The target is a bacterial HMA (heavy-metal-associated) domain. Its binding site spans the start of a helix, the neighboring loops and the edges of several strands.

Target sequence: MNDLTFAVSGLTCQGCVRSVTKAIQKSDPQAQVEVNLDEMKLKAQTQLSAAELQARIEAAGFSGHEIAV

The binder is an antibody Fv, numbered sequentially along each chain. Its residues are marked VH or VL, and unmarked residues belong to the target.

Starting design: VH: QVQLVQSGAEVKKPGASVKVSCKASGYTFTFANISWVRQAPGQGIEWMGWIIPDNGNANYAQKVQGRVTMTTDRSTSTAYMDLRSLRSDDTAVYYCARYGPEPISRGRLTKAKFVWGQGTTVTVSS VL: DVVMTQSPLSLPVTLGQPASISCRSSQSLVDSDGNSLLNWFQQRPGQSPRRLIYKASNRVSGVPDRFSGSGSGTDFTLKISRVEAEDVGFYYCMQMVEISYTFGGGTKVEIK

Computed backbone of the complex, before any changes:
């Protein structure tokens, strides 16, 4: 179980949040995804690695960069 | 300090095209979207679209779909808006805007903020 | 597209008096967290727009206390408690609930 935090360009609307969450949960149905639209910040509790999570964000059409905590 | 500096005013004839540049500084260019809006004389603000610099993915307003291309050059931190098949009702001040967080320190970000370019006047007249 | 309707289009105001600007959206601007994704912008003559309010009622850092936003869902209000000369210009509401942002038609605030 990984706690990952990403800065995600393009997360400007509620529909965008749903799309990216769906893309992540396609690979990890148990993932817990929280998005802060004010900061364009995505937090995930997931079995995916940072590289795998980044790939899911990109598959949804957005661009992500992991942030250290 | 985050800054967006746009290219200078343009005078064009109907049917021509215009390419407006927007050079960004003071932040990591790939961390924020670049939006383009325009404002015709005496009119309100019209959103034209936005682009994600990191992957080049762009979304255009339906009114300008098919006539506009938004691109970026990551090596120069510059966004471009190319509007083709110009008409007189394209006469406007064009603005780029950055919407996104700014780094405070390693791993820390502000809330997303708008930063605006100074505007570029494009005049389309016969 | 979400249609944003502002009123009035022109608002002449005496210095020191309050001003109130209305904005209505064609659909709800509420996100899944219950926030209304509605912004207010100011554009002074000859200048780029500047955001005053986000999420309907939150003042951007550095914006004077005389500006306040209220409302939720589809009906929103920007108030200036005591208009100053520097407040002259255009004011726009803007929604960020859909990917294609849309602005209201604008309200011109001027001193009478």
């Amino acid at each position: 179980m990984n706690d990952l935090t990403f800065a995600v360009s393009g997360l400007t609307c509620q529909g965008c949040v749903r799309s990216v969450t769906k893309a992540i949960q396609k690979s990890d149905p148990q993932a817990q995804v929280e998005v802060n639209l004010d900061e364009m910040k995505l937090k995930a509790q997931t079995q995916l690695s940072a590289a795998e999570l980044q790939a899911r964000i990109e598959a949804a059409g957005f661009s992500g960069h992991e942030i250290a905590v | 300090q985050v800054q967006l500096v746009q290219s200078g005013a343009e005078v064009k004839k109907p049917g021509a095209s215009v390419k407006v540049s927007c050079k960004a500084s003071g932040y990591t260019f790939t961390f924020a979207n670049i939006s383009w809006v325009r404002q015709a004389p005496g009119q309100g603000i019209e959103w034209m679209g936005w682009i994600i610099p990191d992957n080049g993915n762009a979304n255009y307003a339906q009114k300008v779909q098919g006539r506009v291309t938004m691109t970026t050059d990551r090596s120069t931190s510059t966004a471009y808006m190319d509007l083709r098949s110009l008409r007189s009702d394209d006469t406007a001040v064009y603005y780029c805007a950055r919407y996104g967080p700014e780094p405070i320190s390693r791993g820390r970000l502000t809330k997303a903020k708008f930063v605006w370019g100074q505007g570029t006047t494009v005049t389309v007249s016969s | 597209d979400v249609v944003m309707t502002q009123s009035p289009l022109s608002l002449p105001v005496t210095l020191g008096q309050p001003a109130s600007i209305s904005c209505r959206s064609s659909q709800s601007l509420v996100d899944s967290d219950g926030n209304s994704l509605l912004n207010w912008f100011q554009q002074r003559p000859g200048q780029s727009p500047r955001r005053l309010i986000y999420k309907a009622s939150n003042r951007v850092s550095g914006v004077p206390d005389r500006f306040s936003g209220s409302g939720s869902g589809t009906d929103f209000t920007l108030k200036i408690s005591r208009v100053e000369a520097e407040d002259v210009g255009f004011y726009y509401c803007m929604q960020m609930v859909e990917i294609s942002y849309t602005f209201g038609g604008g309200t011109k605030v001027e001193i009478k």

All structures and binding effects here are computed, and only experiments could confirm them.

The first variant combines two CDR-H3 changes, VH p.Gly100Thr and VH p.Leu109Val. The glycine only grazes Met40, while the leucine lightly touches Ala7 and Ile67. Against the starting design, the pair is computed to be strongly unfavorable, and no reliable pose emerges. Both new side chains branch close to the backbone and may distort the loop, but neither can be blamed alone.

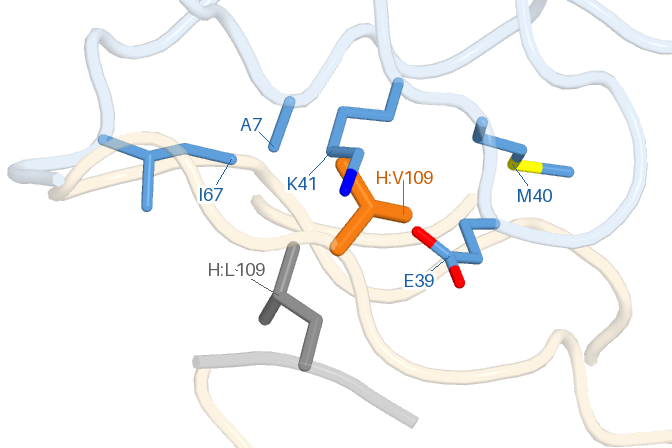
VH p.Leu109Val is overlaid on the starting pose near Ala7, Glu39, Met40, Lys41 and Ile67, with the old side chain gray, the new one orange and target residues blue. These views use one predicted model apiece and draw its polar contacts as dashes; some don't hold up in repeat predictions, and the text doesn't count them.

Next comes VL p.Val97Tyr, at a CDR-L3 valine that brushes Cys13 and Gln14. This change is computed to be favorable and gives a new running best. The tyrosine packs against Gln14, and their backbones form a hydrogen bond. Backbone hydrogen bonds also appear from VL Ser32 to Gln14 and from VH Gly107 to Ala68, so the larger residue may help seat the surrounding loops.

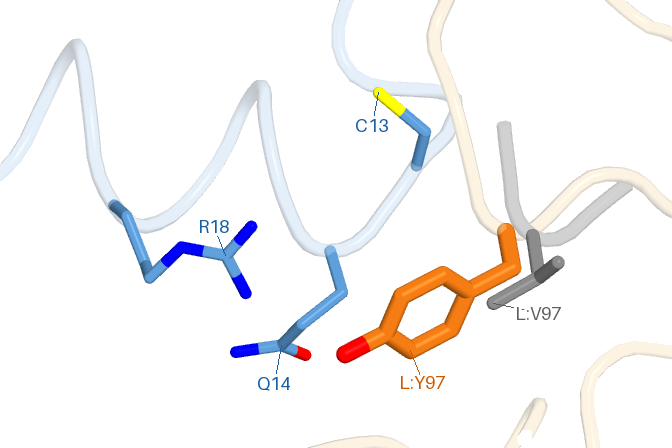
VL p.Val97Tyr is shown with Cys13, Gln14 and Arg18.

VH p.Ser105Gly and VL p.Asp33Asn follow. The serine has no lasting target contact, and the aspartate just reaches Val35. Together they are computed to be favorable, and both are carried forward. The glycine stays clear of the target and the asparagine still only grazes Val35, so the contacts do not explain the gain.

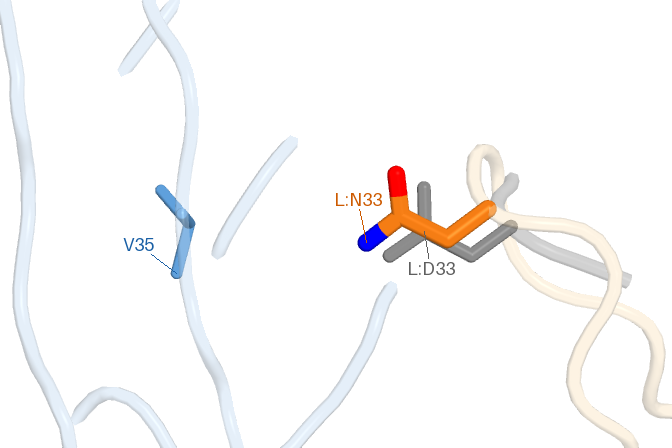
VL p.Asp33Asn is shown beside Val35.

The next variant pairs VH p.Asn33Ile with VH p.Leu109Arg. The asparagine hydrogen-bonds to the Gly10 backbone, and the leucine by now rests against Glu39. The result is computed to be favorable, and this becomes the running best. Isoleucine trades the hydrogen bond for packing on Thr12. Arginine lies against Glu39 and Lys41 and hydrogen-bonds to the Glu39 backbone, while VH Lys111 gains packing on Asp38. A long, positive side chain plausibly suits this acidic loop, though either change could supply the benefit.

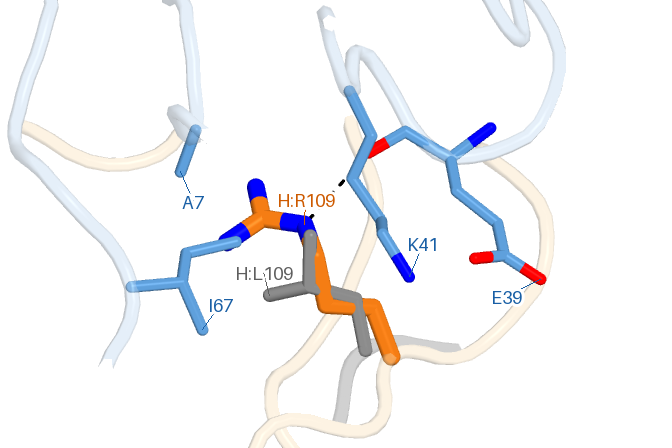
VH p.Leu109Arg is shown among Ala7, Glu39, Lys41 and Ile67.

VH p.Phe31Leu alters a residue at the fringe of Ser9, and the accompanying VL p.Lys55Arg alters a salt-bridge partner of Asp38. The combination is computed to be about neutral, so the running best stands. Leucine skims Ser9 and Met40, arginine keeps the salt bridge, and VH Arg109 loses its packing on Glu39. Swapping one marginal contact for another and conserving a charge probably leaves little to distinguish the designs.

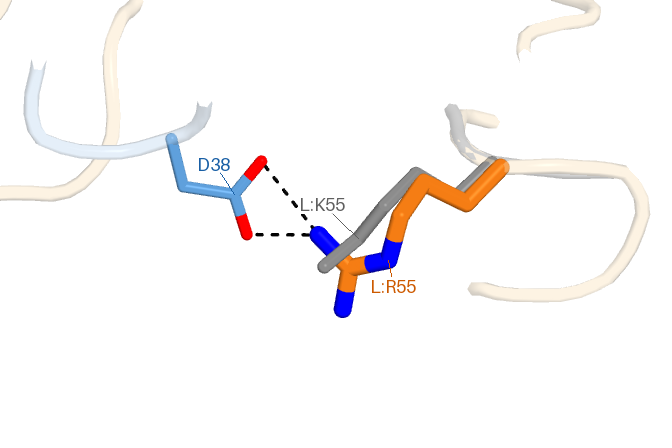
VL p.Lys55Arg is shown with Asp38.

VL p.Lys55Arg then appears with VL p.Asp31Gly, changing both the lysine paired with Asp38 and an aspartate that leans on Gln14. The computed effect is roughly neutral, and neither change is kept. The salt bridge survives, glycine hardly reaches Gln14, and VH Arg109 again stops packing on Glu39. Those lost contacts seem to carry little weight.

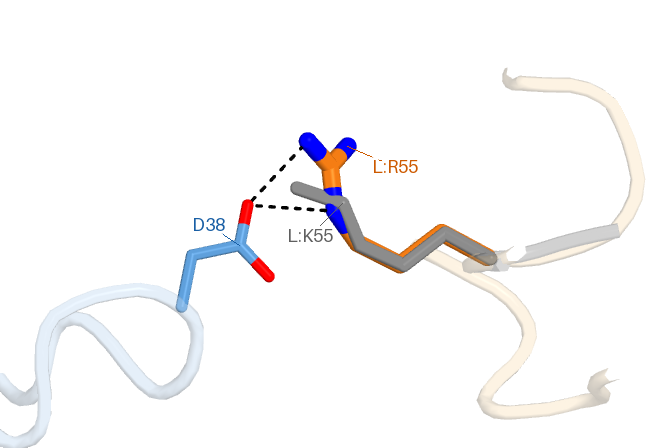
VL p.Lys55Arg is drawn next to Asp38 in the variant that also carries VL p.Asp31Gly.

Another variant joins VH p.Arg109Leu to VL p.Leu37Ile. The arginine engages Glu39 and Lys41, and the VL leucine packs against Gln14 and the target's own Leu37. This pair is computed to be unfavorable and is dropped. The restored leucine only brushes Ala7, Glu39 and Ile67, while the isoleucine keeps just a faint touch on target Leu37.

Elsewhere, VH Trp50 loses its packing on Gly10 and VL Ile99 on Gly15, although VH Phe31 gains contact with Ala7 and VH Asp54 with Ser9. Looser contact at both changed positions may explain the decline.

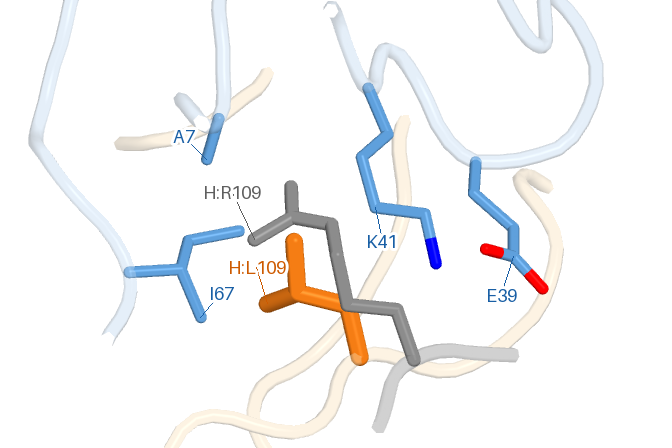
VH p.Arg109Leu is shown with Ala7, Glu39, Lys41 and Ile67.

VH p.Ile52Ser and VH p.Pro101Asn replace an isoleucine nestled against Ser9, Gly10 and Phe62, and a proline resting on Glu39 and Met40. The computed effect is strongly unfavorable. Serine barely reaches Ser9 and Ser63, and asparagine hydrogen-bonds to the Glu39 backbone. VH Arg109 lets go of Glu39 and VH Ile33 of Thr12. New contacts with Phe62, Lys41 and Met40 do not compensate, suggesting that at least one of the two positions needs its nonpolar shape.

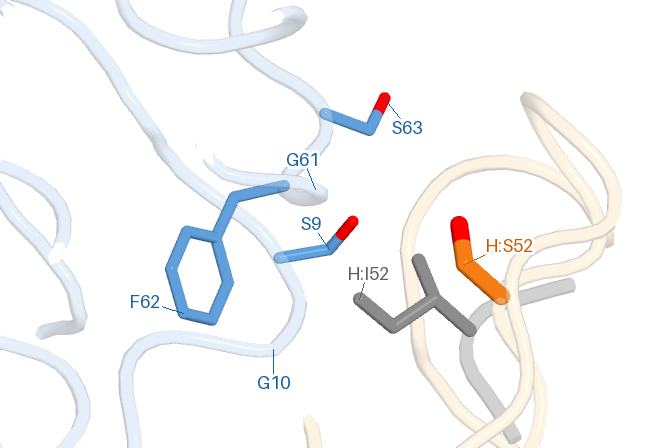
VH p.Ile52Ser is shown near Ser9, Gly10, Gly61, Phe62 and Ser63.

Two CDR-L3 tyrosines change in VL p.Tyr97Val and VL p.Tyr101Glu. The first packs on Gln14 and makes backbone hydrogen bonds with Gln14 and Gly15, while the second hydrogen-bonds to Thr12. The variant is computed to be about neutral and is not adopted. Valine retains both backbone bonds, glutamate finds no steady partner, and VL Ile99 loses its packing on Gly15. In this background, the backbone at VL 97 may matter more than the ring, despite the earlier gain from tyrosine.

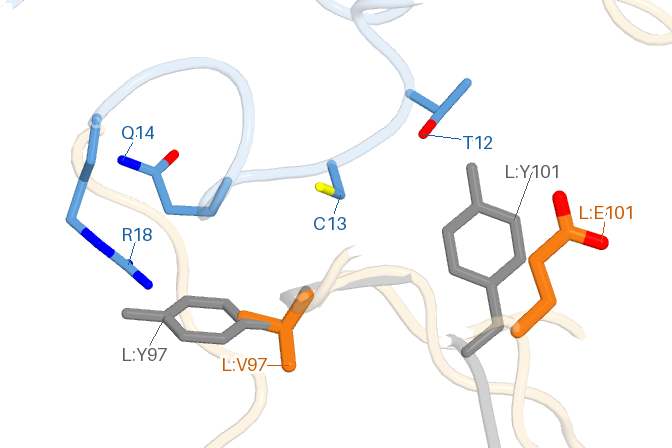
VL p.Tyr97Val and VL p.Tyr101Glu are shown with Thr12, Cys13, Gln14 and Arg18.

VL p.Asp31Gly is next combined with VL p.Tyr101Phe, removing the side chain on Gln14 and the hydroxyl of the tyrosine bonded to Thr12. Computed binding is essentially unchanged. Glycine grazes Gln14, phenylalanine packs on Thr12, and VL Asn33 loses a hydrogen bond it had by now formed to the Val35 backbone. Since glutamate was also tolerated at VL 101, the bond to Thr12 looks dispensable.

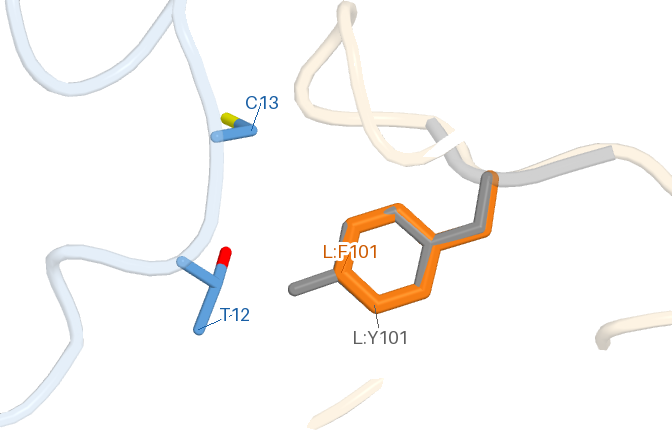
VL p.Tyr101Phe is shown with Thr12 and Cys13.

On its own, VL p.Lys55Arg again replaces the lysine that bridges to Asp38. It is computed to be about neutral. Arginine forms the same salt bridge, so either positive side chain appears to serve.

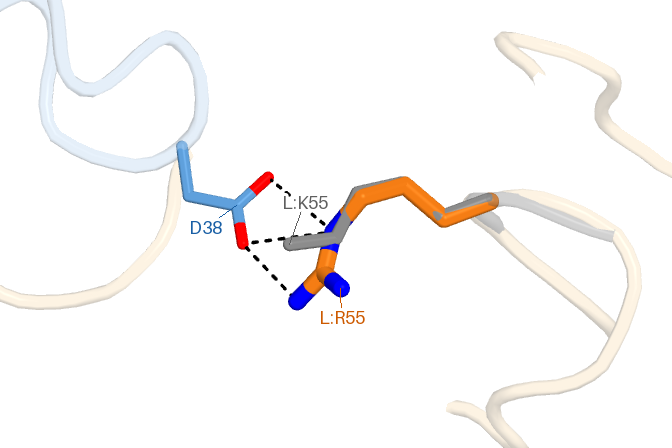
The single change VL p.Lys55Arg is shown beside Asp38.

VL p.Asp31Gly also gets a variant to itself, taking away the aspartate that rests on Gln14. The computed outcome is close to neutral, leaving the running best in place. Glycine makes only a glancing contact, and VH Arg109 loses its packing on Glu39. All three variants with this change suggest that the aspartate contributes little.

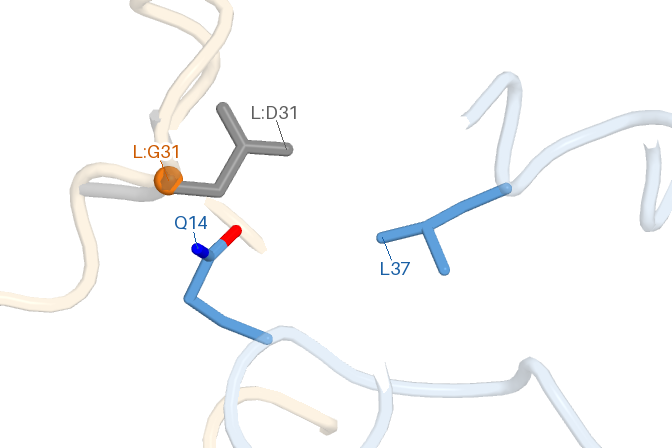
VL p.Asp31Gly is shown near the target's Gln14 and Leu37.

VH p.Tyr99Phe and VL p.Tyr97Trp exchange aromatic residues. The VH tyrosine packs on Thr12 and Met40, and the VL tyrosine holds Gln14 and Gly15. The pair is computed to be unfavorable. Yet phenylalanine keeps the same packing, and tryptophan preserves the earlier contacts while adding one with Arg18. The contacts leave the decline unexplained, and it cannot be assigned to the missing hydroxyl or the larger ring.

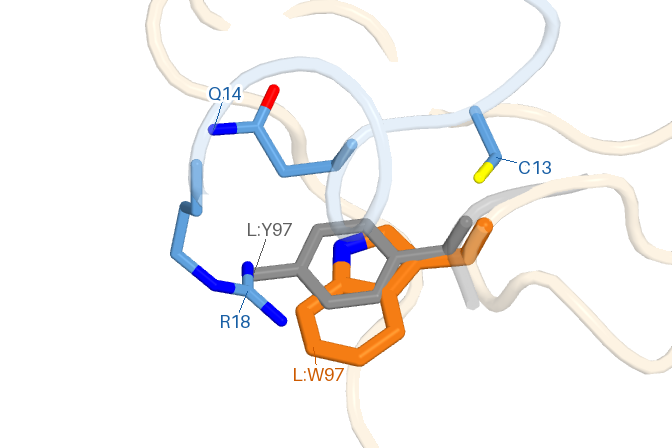
VL p.Tyr97Trp is shown with Cys13, Gln14 and Arg18.

In another variant, VH p.Thr30Gln accompanies VH p.Gly100Phe. The threonine makes a backbone hydrogen bond to Ser9, and the glycine lies just within reach of Met40. This is computed to be strongly unfavorable. Neither new residue holds a steady target contact, and packing is lost from VH Ile33 on Thr12 and VH Arg109 on Glu39. A bulky ring in place of glycine may reshape CDR-H3, though the lost Ser9 bond could also matter.

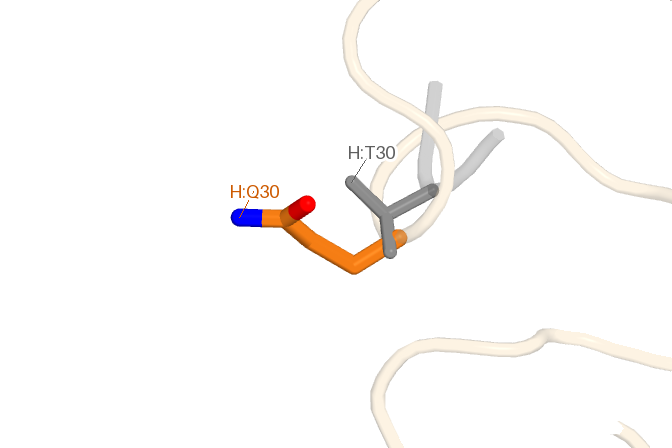
VH p.Thr30Gln is shown with no target residue close enough to be drawn.

VH p.Asp54Gly and VH p.Gly100Asn replace an aspartate that packs against and hydrogen-bonds to Ser63, along with the same glycine near Met40. The computed result is strongly unfavorable, with no dependable pose. All three replacements of VH Gly100 accompany large losses, which suggests that the loop needs glycine's small size or backbone freedom. Each came with a second change, however, so this remains an inference.

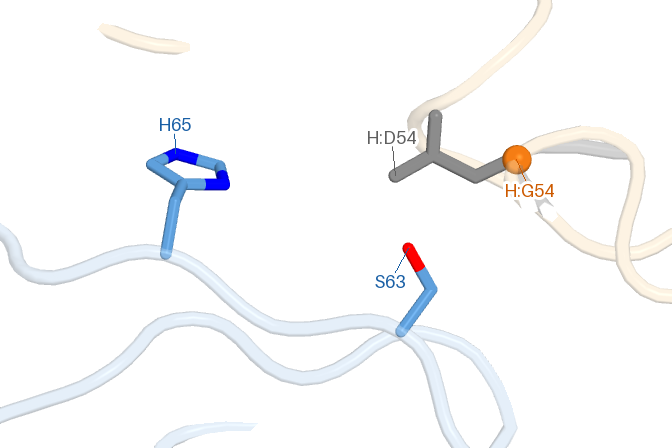
VH p.Asp54Gly is shown with Ser63 and His65.

The overall best carries VH p.Asn33Ile, VH p.Ser105Gly, VH p.Leu109Arg, VL p.Asp33Asn and VL p.Val97Tyr. It is computed to be far more favorable than the start, with a confidently predicted interface.

Final design: VH: QVQLVQSGAEVKKPGASVKVSCKASGYTFTFAIISWVRQAPGQGIEWMGWIIPDNGNANYAQKVQGRVTMTTDRSTSTAYMDLRSLRSDDTAVYYCARYGPEPIGRGRRTKAKFVWGQGTTVTVSS VL: DVVMTQSPLSLPVTLGQPASISCRSSQSLVDSNGNSLLNWFQQRPGQSPRRLIYKASNRVSGVPDRFSGSGSGTDFTLKISRVEAEDVGFYYCMQMYEISYTFGGGTKVEIK

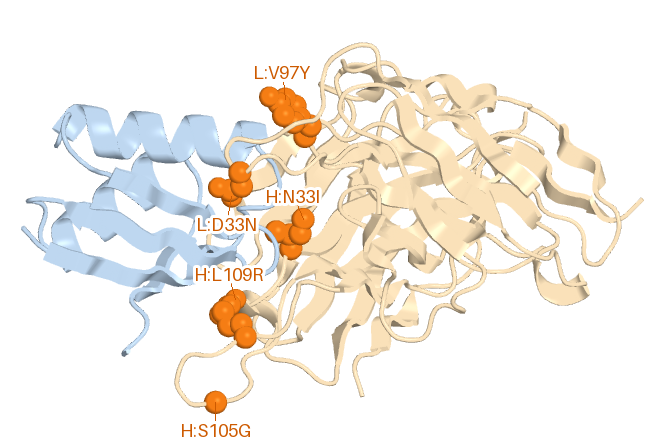
The final complex has the target in pale blue, the binder in pale orange and the side chains that differ from the start as orange spheres.

For this target, the predictions favor nonpolar or aromatic packing across Ser9, Gly10, Thr12, Met40 and Phe62, supplied by VH Ile33, Trp50, Ile52, Tyr99 and Pro101. Short polar side chains at VH 54, 55 and 57 hydrogen-bond along Gly61 to Ser63. The acidic Asp38–Glu39 loop appears to suit long, positive residues: arginine at VH 109, lysine at VH 111, and lysine or arginine at VL 55.

At the helix, the modelled interface uses the backbone of VL 97 to hold Gln14 and Gly15, with tyrosine or valine acceptable in the later design. VL Ile99 packs on Cys13, Gly15 and Cys16, and VL Glu98 pairs with Arg18. VL 31 and VL 101 look forgiving.

The predictions argue most strongly against replacing VH Gly100 or making VH 52 and VH 101 polar together. They also discourage shortening VH 109 while altering VL Leu37, and combining phenylalanine at VH 99 with tryptophan at VL 97. Each of these cautions rests on paired changes.